Researcher: This site on L-threonylcarbamoyladenylate synthase from Actinomycetes mixes greasy patches with charged side chains and polar loops. How does a binder cover the first without leaving the rest short of partners? We have a 93-residue minibinder.

The target sequence is MTRRFDCSDPSERAAGLREAVAAVRRGELVVLPTDTVYGVGADAFSPEAVARLLAAKGRGRNMPSPVLVGSPDALDGLVEVTARARELVAAFWPGGLTLVARHLASVELDLGETRGTVAVRMPAHSVAIELLDATGPLAVSSANLTGHDSPQDCDAAQGMLGDSVAVYLDGGPTAAAVPSSIVDITGEVPVLLRAGAIGADRLREVVPDLQER

The starting binder is SEEELEELFDEAERKSFHLFLAYSYGDFPNKEDMEEFKEEIKELIKKYHEELKKHKKLKTKLTEEDGNLELEIEMKSSGGKTKSFSMKFDFGQ

Predicted complex (target, then binder):
Amino acid sequence: MTRRFDCSDPSERAAGLREAVAAVRRGELVVLPTDTVYGVGADAFSPEAVARLLAAKGRGRNMPSPVLVGSPDALDGLVEVTARARELVAAFWPGGLTLVARHLASVELDLGETRGTVAVRMPAHSVAIELLDATGPLAVSSANLTGHDSPQDCDAAQGMLGDSVAVYLDGGPTAAAVPSSIVDITGEVPVLLRAGAIGADRLREVVPDLQER
Amino acid sequence: SEEELEELFDEAERKSFHLFLAYSYGDFPNKEDMEEFKEEIKELIKKYHEELKKHKKLKTKLTEEDGNLELEIEMKSSGGKTKSFSMKFDFGQ
């Protein structure tokens, strides 16, 4: 049964986070606010939950989701953490920076067609961070049906995803004007794949050899 | 060298894939910015394809159908083995 919780009310937030954690552990989907748009999340380590996420969005495995984490420390269990990764994370997380990195060979991630990589971000939103701290890494895509606007409030997310989601965490409207920036660190030289929340000049202050795509 | 050609092939596969994923990772607040980025990614894939064509030991093909792109790259090693990939960039989802 689909449930929704108003996170502006502290007791509803506490109940909602407990229910969202339980839903994630059952392999079900949750909707959460982030610092960019509302996202729909699944346990990153559950191939069944990830398949459910892709199906809810009307996506194939050729469009895998990024992974959100609740702290920089979660990287140690996911990716080959390079000096570049540490520098970028120290400067820009939590926030609008997504890193594409090689995932650890010891980690089984079945997010779709990722070719040995994973996109990872720590969102700057207290509801998201609290959830992610309790669940661990989630595969999270924008909470829209494919081809529709990414939702910036919970009503829009629920209007699109309906009963495919077990828990909606309503954190009020999100206000981002642009998407996250994406930097590929799988090679020796970082590559800016998408300029968004963090401009190239700010990124080059940390990684001066950053290349444009 | 054959080693350098193999590295170019692997890089082409990875970069083509990551250019498309930059679009597909989402979190665009509005559809107009998403559509502009889609067209930018299409142009970059076409531009990258033109760069790959300069390498005579790579057989490349880029086709466009219904607004989607398909990139095919083939390399033959010195042992006569063929290494290839094909990627369809489905911008309709």
């Amino acid at each position: 049964m689909t449930r929704r919780f108003d996170c502006s009310d502290p007791s509803e937030r506490a109940a909602g986070l407990r229910e969202a954690v339980a839903a994630v552990r059952r392999g079900e989907l949750v909707v959460l606010p982030t610092d960019t748009v509302y996202g729909v999340g699944a346990d990153a380590f559950s191939p069944e939950a990830v398949a459910r996420l892709l199906a809810a969005k009307g996506r194939g495995r050729n469009m895998p989701s990024p992974v959100l984490v609740g702290s920089p420390d979660a990287l140690d269990g996911l990716v080959e953490v390079t000096a570049r990764a540490r520098e970028l994370v120290a400067a820009f997380w939590p926030g609008g920076l997504t890193l594409v990195a090689r995932h650890l060979a010891s980690v089984e991630l079945d997010l779709g067609e990722t070719r040995g990589t994973v996109a990872v971000r720590m969102p700057a939103h207290s509801v998201a961070i609290e959830l992610l701290d309790a669940t661990g890494p989630l595969a999270v895509s924008s909470a829209n049906l494919t081809g529709h606007d990414s939702p910036q409030d919970c009503d829009a997310a629920q209007g699109m995803l309906g009963d495919s989601v077990a828990v909606y965490l309503d954190g009020g409207p999100t206000a981002a004007a642009v998407p996250s920036s994406i930097v590929d660190i799988t090679g020796e030289v970082p590559v800016l794949l998408r300029a968004g929340a963090i401009g190239a000049d700010r990124l080059r202050e940390v990684v001066p050899d950053l290349q444009e795509r | 060298s054959e080693e350098e050609l193999e590295e170019l092939f692997d890089e082409a596969e990875r970069k083509s894939f990551h250019l498309f994923l930059a679009y597909s990772y989402g979190d665009f607040p509005n559809k107009e910015d998403m559509e502009e980025f889609k067209e930018e990614i299409k142009e970059l894939i076409k531009k990258y394809h033109e760069e790959l064509k300069k390498h005579k030991k790579l057989k490349t093909k880029l086709t466009e159908e219904d607004g989607n792109l398909e990139l095919e790259i083939e390399m033959k090693s010195s042992g006569g083995k063929t290494k290839s990939f094909s990627m369809k960039f489905d911008f309709g989802q």

Modeller: Every structure and outcome here is a computed prediction, with no assay behind it. The binder's first helix lies against target P64, V100 and L193, and the following loop meets target P179 and R194. Each step mutates the running best, initially this starting binder.

Researcher: What does S24D/L44F/Q93R do to the strength of the complex?

Modeller: Nothing notable is predicted, so it is not carried forward. In the first helix, binder D24 swaps a backbone hydrogen bond with target R59 for a salt bridge. Binder F44 rests against target R213 as leucine did, and the terminal R93 only grazes the target. These look like even trades.

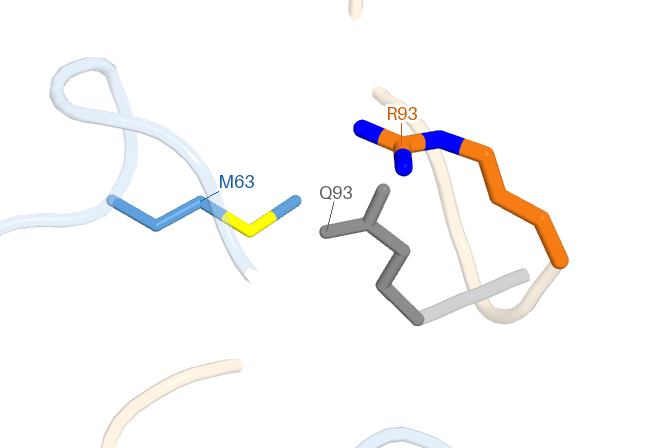
Q93R beside target M63, the old binder overlaid on the new pose, with the old side chain gray, the new orange and target residues blue. Here and below, any dashes link polar atoms that lie close in one sampled model; the text counts only contacts that most of the models share.

Researcher: Does D27M/E40G give better affinity than the running best?

Modeller: No, poorer predicted affinity. In the binder's loop, D27 hydrogen-bonds to target S180 and forms a salt bridge with target R194; methionine just lies against target S141 and S142. In the second helix, glycine removes binder E40's salt bridge to target R213. Either lost charge pair could matter.

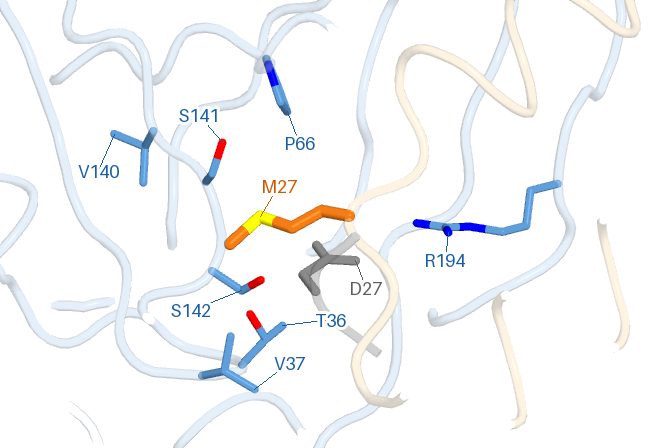
D27M with target S141, S142 and R194.

Researcher: Evaluate D27N/F37M/I41L: better binder, worse or equivalent?

Modeller: Worse, by prediction. Uncharged binder N27 only brushes target R194. In the second helix, M37 gives up phenylalanine's contacts with target R194 and R213, and L41 has no steady partner. Binder F28 also leaves target R194, so that arginine's neglect may be the cost.

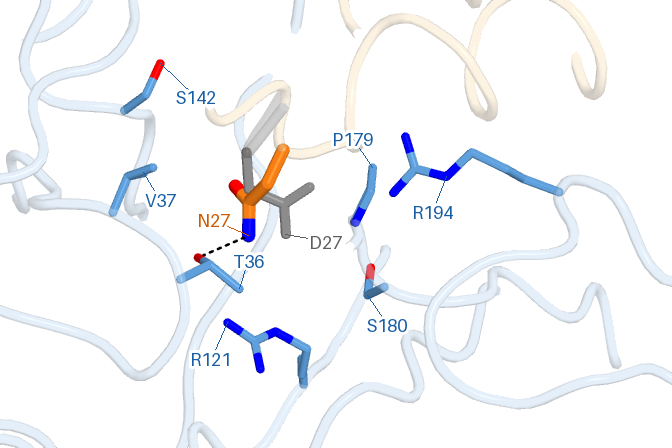
D27N with target P179, S180 and R194.

Researcher: Could R14L/F17L/F37M weaken the interaction?

Modeller: Unlikely; it is expected to stay similar, and the running best stands. Binder position 14 remains marginal. In the first helix, L17 keeps target R115 but loses E113 and T114, while binder M37 retains target R213. New contacts, including binder F20 against target E113, may compensate.

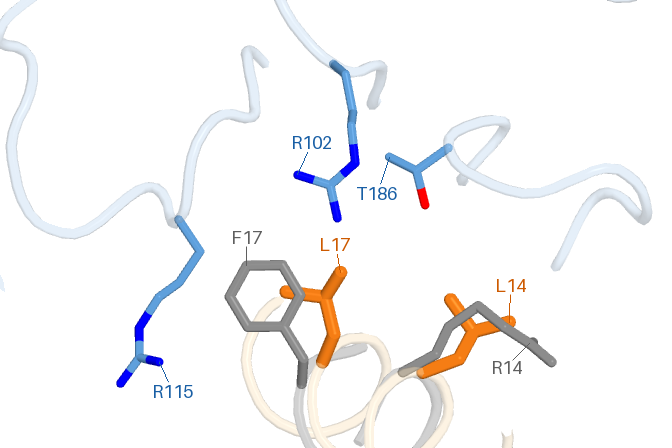
F17L and R14L with target R102, R115 and T186, the old binder overlaid.

Researcher: F17Y/I41K/D90E: keep or toss, binding-wise?

Modeller: Toss; predicted binding worsens sharply. Binder Y17 trades target E113 and T114 for T117, K41 loses isoleucine's faint touch on target R213, and E90, near the binder's tail, gains a hydrogen bond to target N62. These contacts don't explain so large a drop.

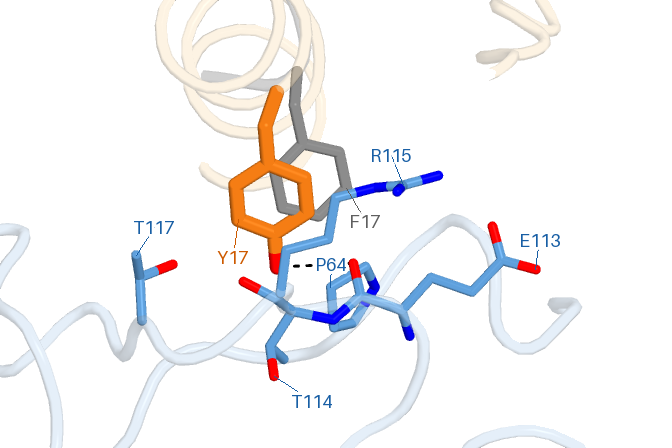
F17Y with target E113, T114, R115 and T117.

Researcher: Good or bad for binding: F17Y/Y25L/D27S?

Modeller: Bad, in the model. Binder Y17 now hydrogen-bonds to target T114 and T117. But in the first helix, L25 keeps target P66, A119 and I182 while losing tyrosine's reach to P64 and S65, and binder S27 gives up the salt bridge to target R194. Those losses plausibly outweigh the new bonds.

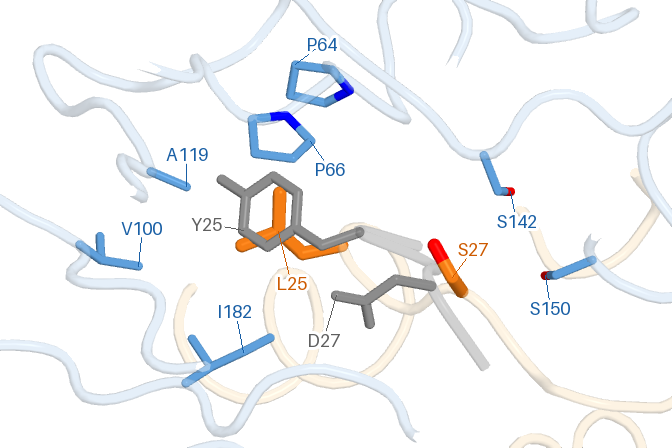
Y25L and D27S with target P64, P66, A119, S142 and I182.

Researcher: How does A22Y/S24Y/F37E affect the strength of the complex?

Modeller: It is predicted to weaken it greatly. Binder A22 sits against target L193, its backbone hydrogen-bonded to R194; tyrosine spreads toward target R213 and loses that bond. Binder Y24 exchanges target R59 and M63 for N62 and P64. Binder E37 hardly reaches target R213, and binder E40's salt bridge there disappears. Crowding at position 22 is one possible cause.

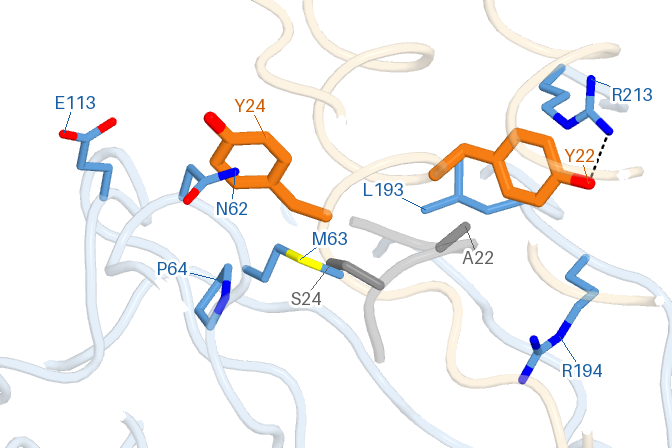
A22Y and S24Y with target N62, P64, L193, R194 and R213.

Researcher: Does A22I/F28Y/K88E improve on the running best's affinity?

Modeller: No, computed affinity is poorer. Binder I22 also reaches target R213 and forfeits the backbone bond to R194. In the loop, Y28 keeps target P179 and R194 but loses its backbone bond to S150. Binder E88, on a strand, has no lasting contact. The missing hydrogen bonds may be responsible.

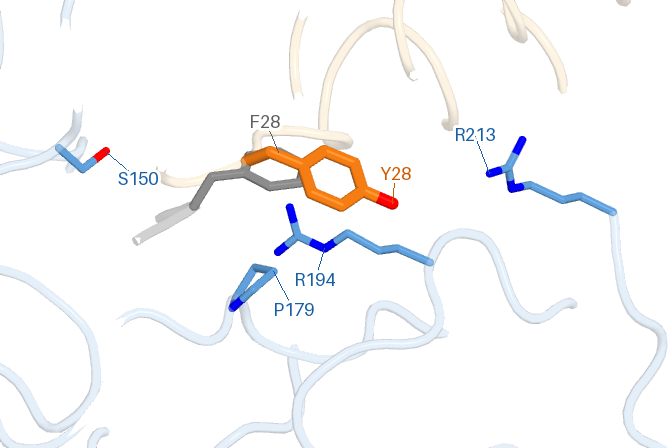
F28Y with target S150, P179, R194 and R213.

Researcher: Is F17M/D27F a better binder, a worse one or equivalent?

Modeller: Equivalent in the predictions, so it is set aside. Binder M17 holds only target R115. Binder F27 loses the salt bridge but lies against target S150, P179 and R194, with a backbone hydrogen bond to that arginine. Apparently position 27 can do without charge if it engages target R194 another way.

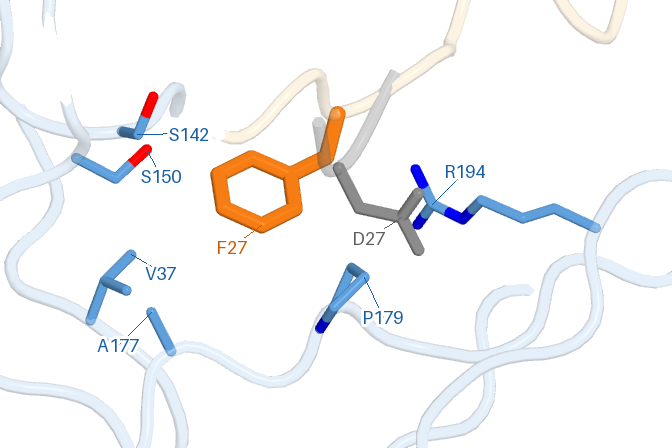
D27F with target S150, P179 and R194, the old binder overlaid.

Researcher: Might F28E/S77A weaken the interaction?

Modeller: Unlikely; it is predicted to strengthen it, and becomes the running best. Binder E28 gives up phenylalanine's contacts with target S150, P179 and R194, while strand position 77 has no steady contact before or after. The mutated residues' contacts don't explain the gain. It may be indirect: binder M34 now meets target M63, and binder D90 meets target N62.

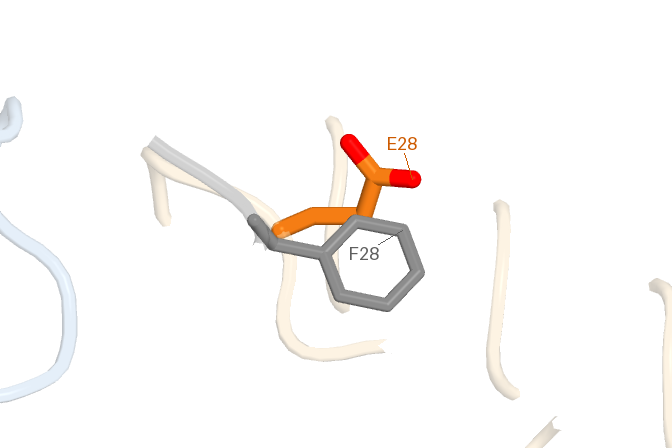
F28E, the old binder overlaid, with no target residue near enough to draw.

Researcher: Keep or toss L21I/K31H/E40L?

Modeller: Toss; modelled binding falls steeply. In the new running best, binder L21, in the first helix, lies against target V100, T117 and D184. Isoleucine exchanges T117 for L193. In the second helix, H31 adds a hydrogen bond to target G147, and position 40 still just skims target R213. Such modest changes leave the drop unexplained.

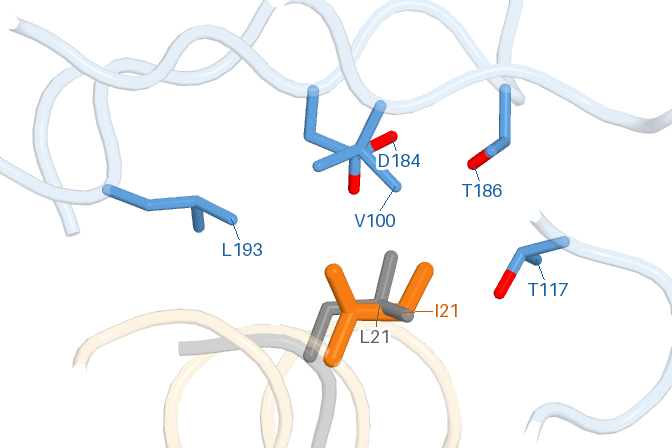
L21I with target V100, T117, D184 and L193.

Researcher: Is H18R/L21Q/F37M good or bad for binding?

Modeller: Very bad, as computed. In the first helix, R18 gains a salt bridge to target D184, and Q21 hydrogen-bonds to target T117 but leaves V100. Binder M37 meets target R194. The pose shifts, costing binder F20 its contact with target R115 and binder Y25 its bond to the target's T117 backbone. Attractive new polar pairs evidently guarantee nothing.

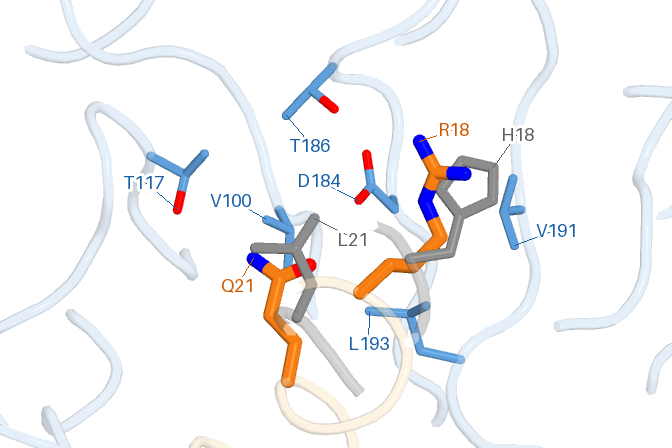
L21Q and H18R with target V100, T117, D184 and L193.

Researcher: What does A22W/F91M do to the complex's strength?

Modeller: The prediction is a large weakening. Binder W22 stretches from target L193 to R194 and R213, while M91 loses a faint contact with target N62. Binder D27 and M34 both leave target M63. I infer that a bulky residue at 22 disturbs the binder's seating.

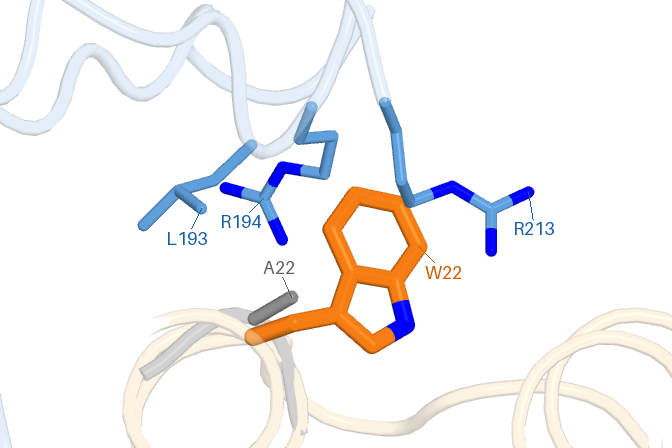
A22W with target L193, R194 and R213.

Researcher: Does L21E/Y25F/P29Q give better affinity than the running best?

Modeller: No, much poorer predicted affinity. Binder E21 puts a negative charge beside target D184, which should repel it. Binder F25 keeps its nonpolar contacts but, lacking the hydroxyl, loses hydrogen bonding to target T117. Loop residue Q29 gains a backbone bond to target S150, and the pose shifts. The charge clash is a plausible contributor.

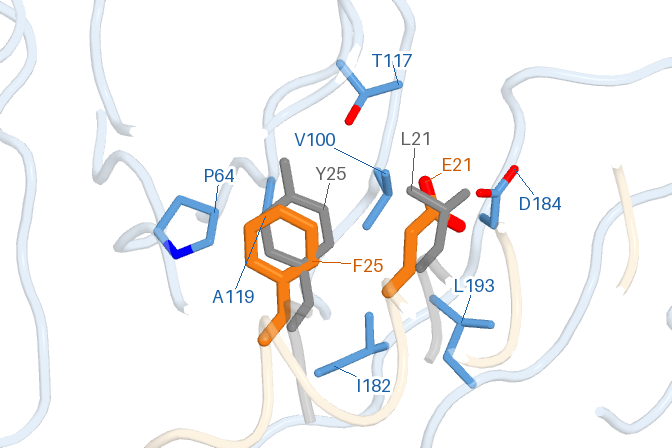
Y25F and L21E with target V100, T117, A119 and D184.

Researcher: Evaluate Y25F/M87Y/K88R: better, worse or equivalent?

Modeller: A far worse binder, computationally. Binder F25 stays against target P64, V100 and A119 without bonding to T117. On the binder's third strand, Y87 touches target R115 as methionine did, but R88 drifts from it, as does binder F17. The missing hydroxyl is a suspect, though it is not tested alone.

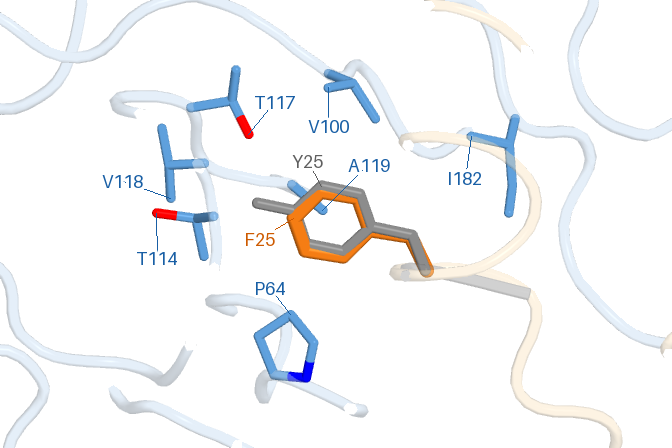
Y25F with target P64, V100, T117 and A119.

Researcher: Could A22Y/Y25F/D90F weaken the interaction?

Modeller: Yes, the model has it much weaker. Binder Y22 gains a hydrogen bond to target R213, but F25 again lacks bonds to target T117. Binder F90 escapes a like charge at target E113 yet loses its backbone bond to N62, and binder D27 and M34 leave target M63. Bulk at 22 and the lost hydroxyl could both contribute.

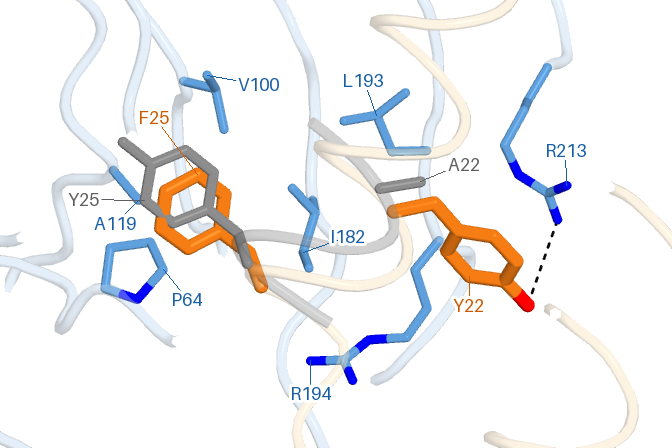
Y25F and A22Y with target V100, A119, L193 and R213.

Researcher: L21N/S24N/M34K: keep or toss?

Modeller: Keep; predicted binding improves, making this the running best. Binder N21 touches the target's V100 and D184 region only lightly. Binder N24, where serine was marginal, lies against target M63 and hydrogen-bonds to P64's backbone. In the second helix, K34 trades target M63 for a hydrogen bond to S150. The pose shifts: binder F20 gains target N62 and P64, while binder Y25 loses its bond to the target's T117 backbone, so that bond appears dispensable. The new polar contacts may help, but no mutation is isolated.

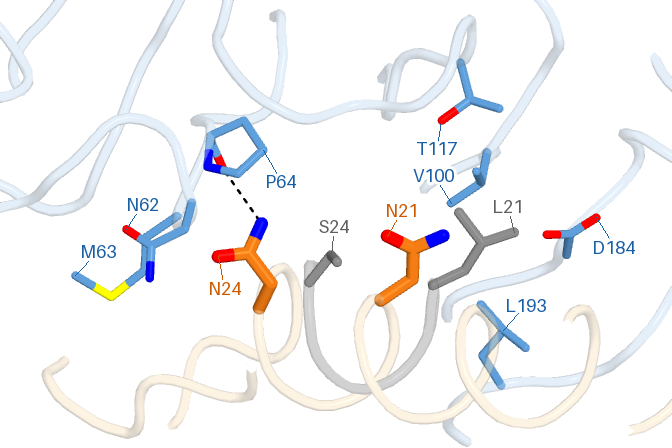
L21N and S24N with target M63, P64, V100 and D184.

Researcher: Which design is best overall?

Modeller: That one, carrying L21N/S24N/F28E/M34K/S77A. It is predicted to bind far better than the start, with a confidently modelled interface in which binder E28 now forms a salt bridge with target R194.

Its sequence is SEEELEELFDEAERKSFHLFNAYNYGDEPNKEDKEEFKEEIKELIKKYHEELKKHKKLKTKLTEEDGNLELEIEMKASGGKTKSFSMKFDFGQ

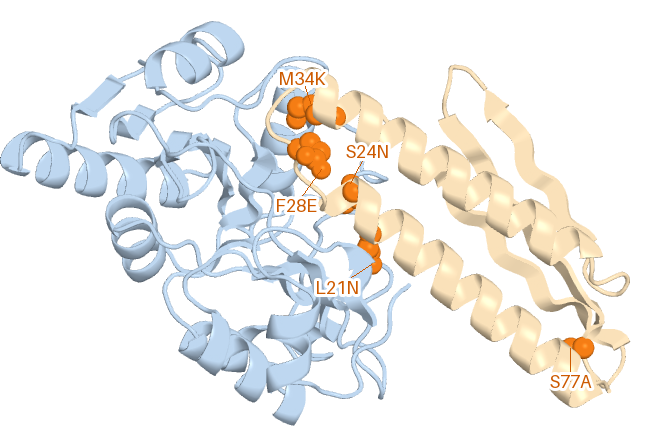
The whole final complex, target pale blue and binder pale orange, with side chains that differ from the start as orange spheres.

Researcher: So what does this target want from a binder?

Modeller: The predictions favor a largely nonpolar first helix: binder F17 against target T114, R115 and T117, H18 against target V191 and L193, F20 against target N62 and P64, a small A22 against target L193, and Y25 against target P66, V100 and A119. Around it they favor polar partners: binder N24 for target P64's backbone, K34 for target S150, D90 for target N62, and an acidic loop residue for target R194, which binder F37 also covers.

They disfavor enlarging binder position 22, replacing Y25 with leucine or phenylalanine, tyrosine at 17, and an acid at 21 beside target D184. Position 21 otherwise follows no simple rule, since asparagine appears in a gain and isoleucine and glutamine in losses. Because mutations always come in groups, each preference is an inference.